# A minibinder on the surface of an NlpC/P60 peptidase

The surface covered by the binder ran from a loop bearing an arginine, past a pair of helical tryptophans, to strands that offered both nonpolar side chains and backbone hydrogen-bonding groups. It belonged to a gene transfer agent NlpC/P60 family peptidase from Hyphomicrobiales. All structures and outcomes described here were predicted by a model, and none was measured.

Target sequence: MPQPDAIVQCARGWLGTPYHHQGSVRGAGCDCLGLIRGVWRALYGPEPEAMPPYSRDWGNATGSETLIAAACRHLVPLGSVSDALAGDVLVFRMRDKGVAKHAGILADGDHMIHAQEGLGVVEVPLGVWWRRRAVAAFRFPDDK

Starting binder, 80 residues: RPLTGKQETIKIVMEEMLKFLKKELAIAEKEDEDEADNVDMFINTLQQRFKKREFDALEDALKKLRDYFGLEGNPILNLV

In each round, a script made one swap in the current lead, the best design up to that point. Residues are the binder's unless marked as the target's.

## The arginine loop and the neighboring nonpolar patch

Asp37→Asn was predicted to weaken binding greatly. From helix 2, the aspartate had rested against target Met94 and Arg95 and formed a salt bridge with the arginine. With asparagine, the binder could not be placed reliably. Since the two side chains are nearly the same shape, the missing charge was the likely cause.

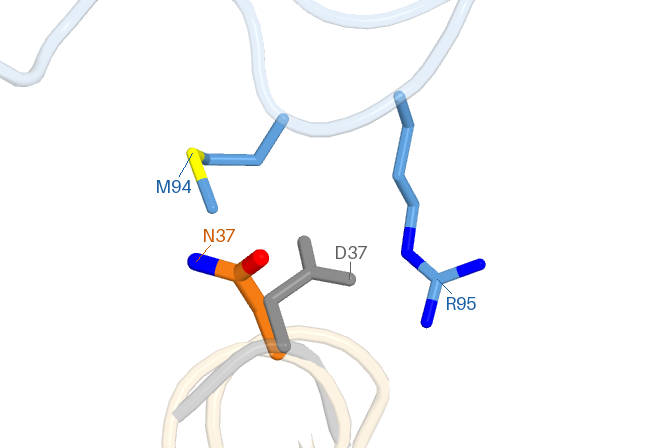
Asp37→Asn overlaid on the earlier pose, with the old side chain in gray, the new one in orange, and target Met94 and Arg95 in blue. Dashes in these pictures mark polar contacts in a single prediction; the discussion ignores those that don't recur across predictions.

Glu29→Asp ranked about level with the starting design and was not kept. This helix 1 position paired with target Arg95 before and after the swap, so the shorter acid apparently had enough reach.

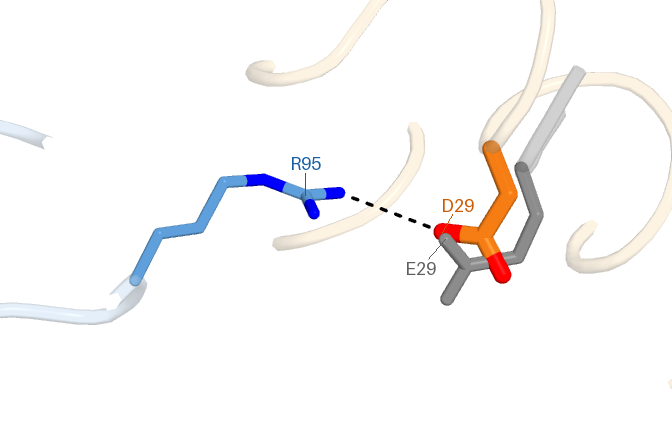
Glu29→Asp beside target Arg95.

Met41→His was computed to be highly unfavorable. The methionine had nestled against target Gln116, Trp129 and Trp130, whereas the variant had no dependable binding arrangement. A rigid, polar ring was probably a poor substitute for a flexible, nonpolar chain that could mold itself to the tryptophans.

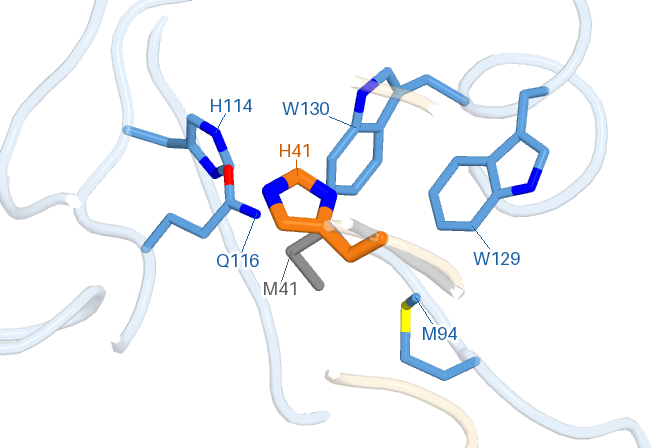
Met41→His overlaid on the earlier pose, among target Met94, His114, Gln116, Trp129 and Trp130.

Glu33→Trp was predicted to be severely damaging. Glu33 had lain along target Arg95 and hydrogen-bonded to it through the binder's backbone; after the swap, the binder's placement became uncertain. Tryptophan has the same backbone groups, which pointed to its bulk or the loss of negative charge.

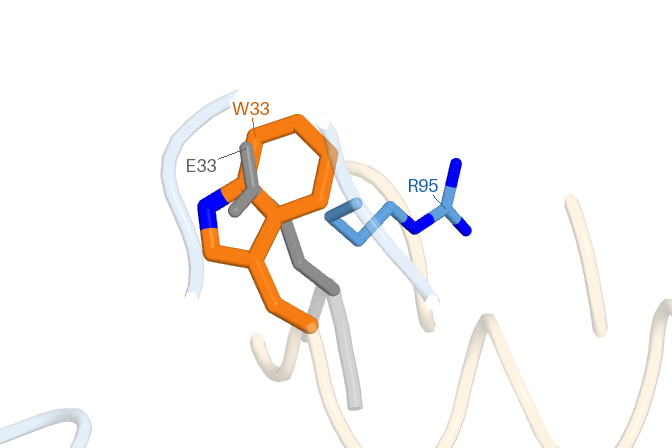
Glu33→Trp next to target Arg95.

## The tryptophan helix and the strand surface

Asn44→Tyr ranked lower than the current lead, still the starting design. Asparagine had touched target Trp129, and tyrosine reached target Trp130 as well, but Arg49 lost contact with target Val124. Accommodating the ring may have disturbed the fit farther along helix 2.

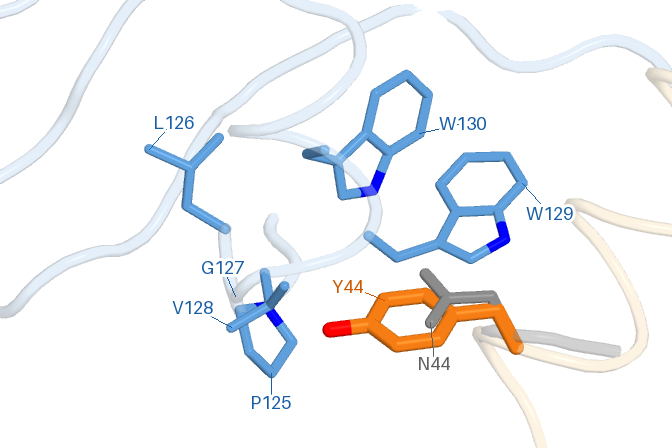
Asn44→Tyr with the target segment from Pro125 to Trp130.

Lys64→Ile, in helix 3, was predicted to impair binding. Isoleucine still touched target Leu119 but lacked lysine's charge and its hydrogen bond to that residue's backbone. Asn38 gained a hydrogen bond to the backbone of target Glu117, while Asp34, Arg49 and Tyr68 each lost an interaction, so the cost could not be assigned to one contact.

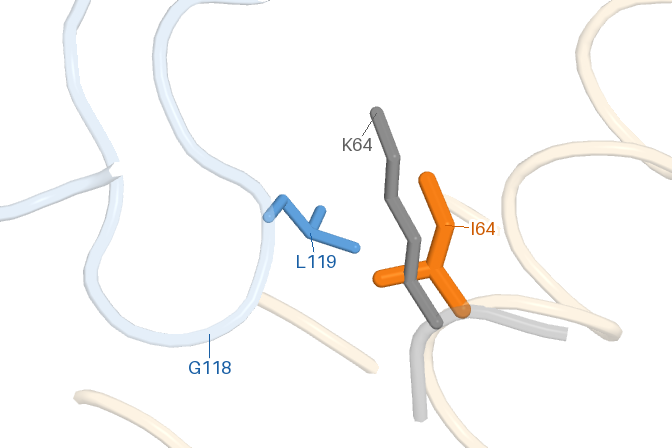
Lys64→Ile near target Gly118 and Leu119.

Asp40→Glu was predicted to be tolerated, with no gain, and was set aside. Both acids leaned on target Trp129, but only aspartate formed a salt bridge with target Arg133. That ion pair therefore seemed dispensable.

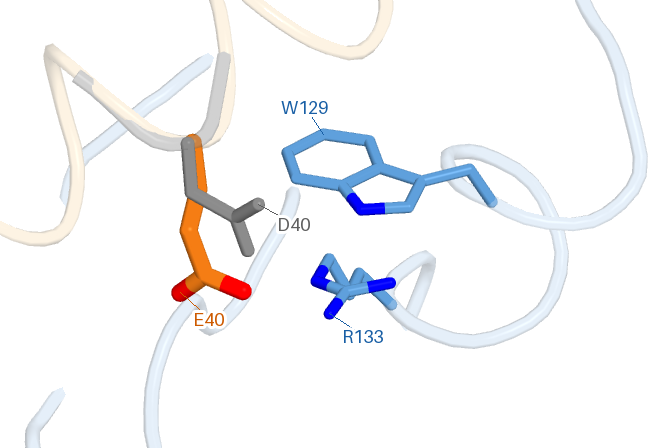
Asp40→Glu with target Trp129 and Arg133.

Asp40→Phe ranked far lower. The ring lay against target Trp129 and Arg133 with no salt bridge, and Met41 lost contact with target Gln116. Because glutamate had given up the same bridge harmlessly, likelier explanations were the ring's bulk or the complete removal of negative charge near the arginine.

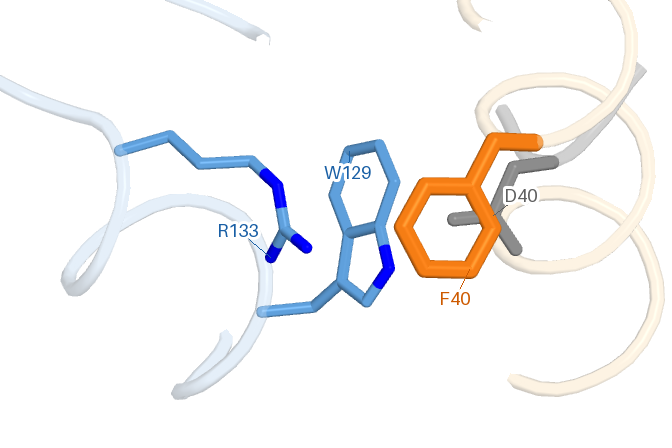
Asp40→Phe beside target Trp129 and Arg133.

Glu54→Met, in a binder loop, was computed to be neutral and was not adopted. The hydrogen bond to target His111 disappeared, and methionine found no lasting partner. Thr45 took over contacts with target Gln116 and Leu119 from Phe42, and the Asp40 salt bridge opened. These changes were either minor or mutually offsetting.

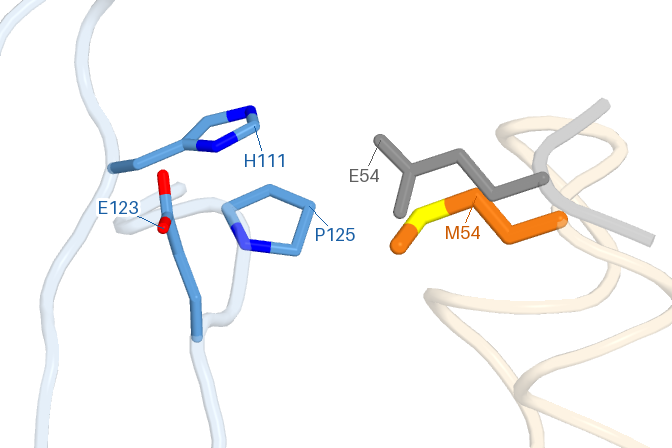
Glu54→Met with target His111, Glu123 and Pro125.

Lys64→Gln was predicted to weaken binding. Glutamine preserved both the packing against target Leu119 and the hydrogen bond to its backbone, although Arg49 again parted from target Val124. Taken with the isoleucine result, this suggested that lysine's charge or length mattered beyond the hydrogen bond alone.

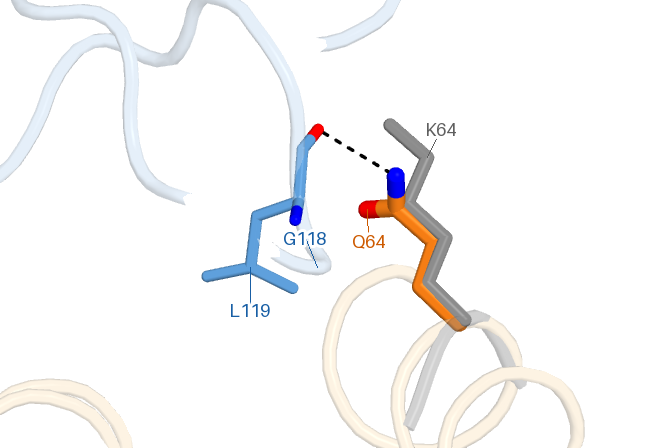
Lys64→Gln alongside target Gly118 and Leu119.

Glu54→Asp was computed to be unfavorable. Like methionine, aspartate let go of target His111, and Thr45 replaced Phe42 at target Gln116 and Leu119. This time, however, Arg49 also lost its hydrogen bond to the backbone of target Glu123, which may explain why the more conservative swap fared worse.

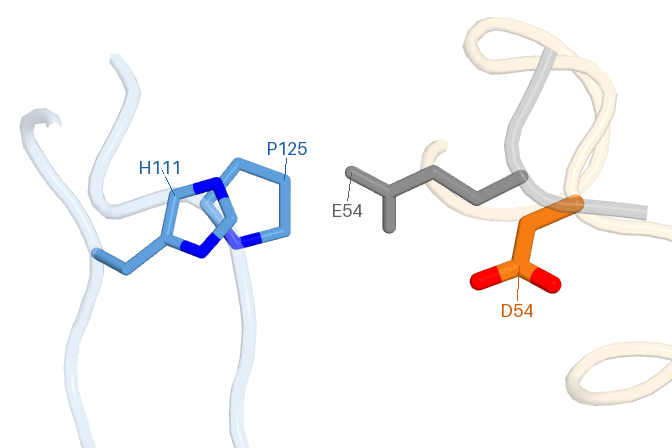
Glu54→Asp near target His111 and Pro125.

Leu65→Ile was predicted to strengthen binding greatly, and the variant became the current lead. Leucine had sat against target Leu119, which isoleucine only grazed. Asn38 gained a hydrogen bond to the backbone of target Glu117, while Phe42 lost its packing and Tyr68 its hydrogen bond with that residue. These contacts did not explain so large a gain; the branch close to isoleucine's backbone may have altered how helix 3 settled.

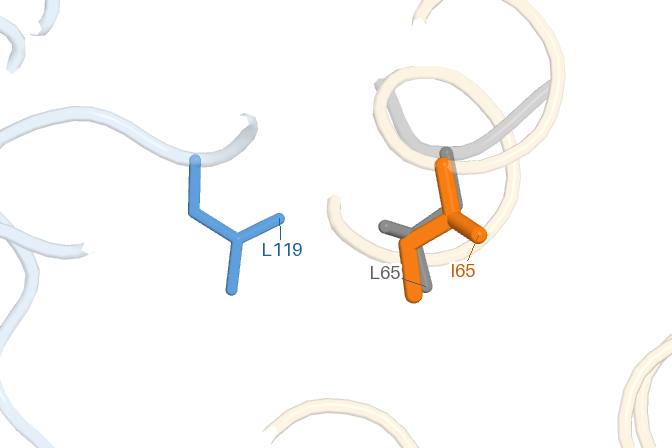
Leu65→Ile beside target Leu119.

Arg49→Tyr was predicted to improve binding and joined Ile65 in the current lead. Tyrosine kept the hydrogen bond to the backbone of target Glu123 and the contact with target Val124, and extended onto target Pro125. An aromatic ring plausibly suited this nonpolar ledge better than a charged chain. Elsewhere, Ile65 settled against target Leu119, while Asp34 and Met41 each gave up an interaction.

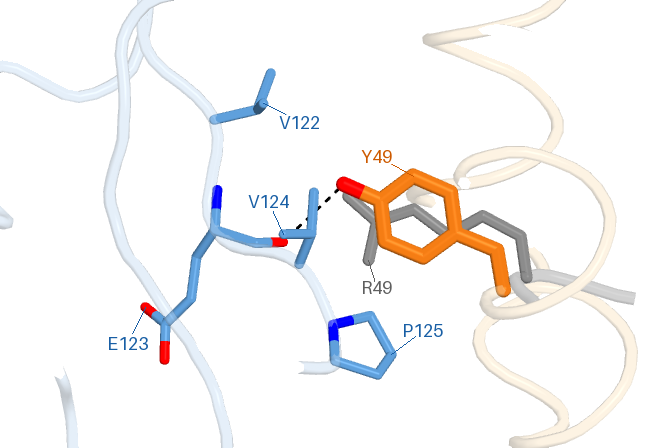
Arg49→Tyr along target Val122, Glu123, Val124 and Pro125.

## The contact face of helix 2

Asp37→Gln ranked lower than the current lead. Glutamine stayed against target Met94 and Arg95, but the salt bridge to the arginine vanished, as did the hydrogen bond from the Glu33 backbone. A new hydrogen bond between Thr45 and target Gln116 evidently did not compensate. Both neutral amides thus pointed to a need for negative charge here.

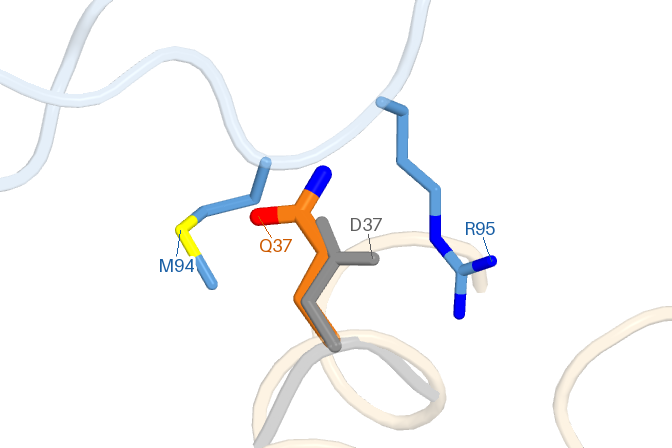
Asp37→Gln with target Met94 and Arg95.

Asn44→Gln was predicted to be tolerated, without benefit, and the current lead stood. The longer amide maintained the contact with target Trp129, though Asp40 lost its salt bridge. This position seemed to accept a small extension more readily than a tyrosine ring.

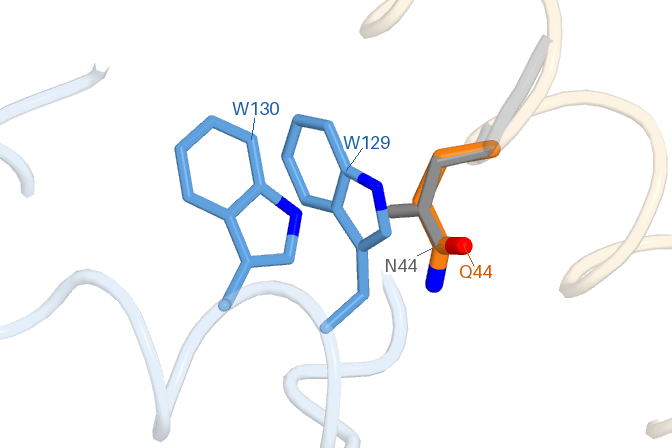
Asn44→Gln next to target Trp129 and Trp130.

Tyr49→Phe ranked about the same, so tyrosine stayed. Removing the hydroxyl eliminated the hydrogen bond to the backbone of target Glu123 but left the ring on target Val124 and Pro125. By inference, tyrosine's advantage over arginine came mainly from its ring.

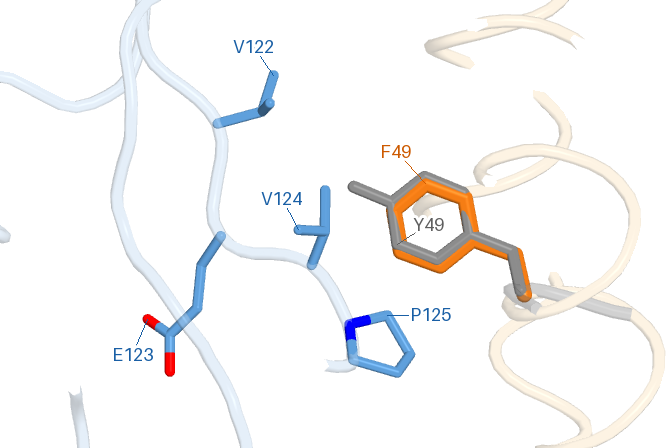
Tyr49→Phe with the target strand from Val122 to Pro125.

Phe42→Leu was computed to make little difference and was not carried forward. Leucine retained contact with target Gln116 and Leu119 but not target Gly118. Asp34, Asn38 and Met41 each gained an interaction, while the Asp40 salt bridge opened. A smaller nonpolar side chain appeared sufficient.

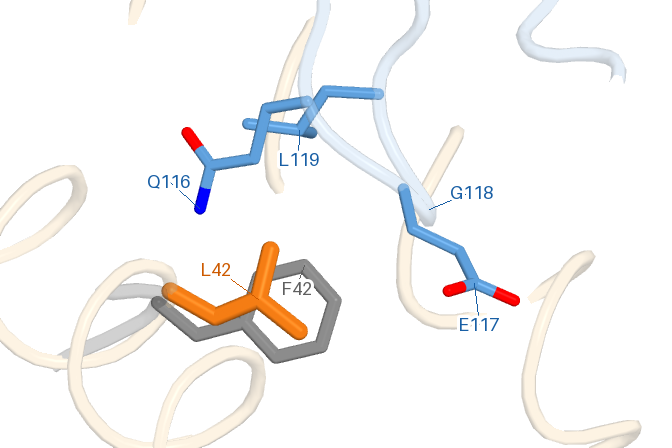
Phe42→Leu among target Gln116, Glu117, Gly118 and Leu119.

Asp40→Glu, now made alongside Ile65 and Tyr49, was again predicted to be neutral and left the current lead unchanged. Here glutamate kept both the contact with target Trp129 and the salt bridge with target Arg133. It had therefore matched aspartate with or without that bridge.

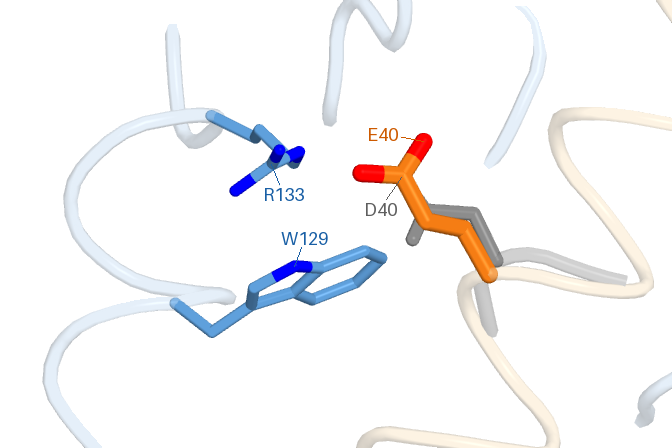
Asp40→Glu near target Trp129 and Arg133.

## The whole interface

The best design carried Leu65→Ile + Arg49→Tyr. It ranked far higher than the starting design, and its interface was modelled with confidence.

Final binder: RPLTGKQETIKIVMEEMLKFLKKELAIAEKEDEDEADNVDMFINTLQQYFKKREFDALEDALKKIRDYFGLEGNPILNLV

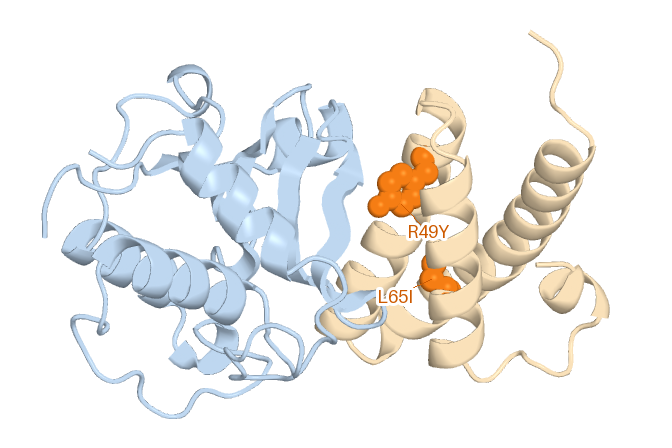
The final complex, with the target in pale blue, the binder in pale orange, and the changed side chains Tyr49 and Ile65 as orange spheres.

The predictions favored a binder that surrounded target Arg95 with acids: aspartate at 37, glutamate at 33, and either acid at 29. Against the target's tryptophans they favored methionine at 41, flanked by an acid at 40 and an amide at 44. Target Val124 and Pro125 were best served by an aromatic ring at 49, with the hydroxyl optional. Around target Leu119, the preferred residues were lysine at 64, phenylalanine or leucine at 42, and isoleucine at 65, the largest and least explained gain.

The predictions argued against neutral amides at 37, histidine at 41, isoleucine or glutamine at 64, and aspartate at 54, where methionine was tolerated. They also disfavored the large rings tried at 33, 40 and 44, even where a ring touched more of the target. Of the sites where a ring was introduced, only position 49, facing the valine and proline ledge, was computed to benefit.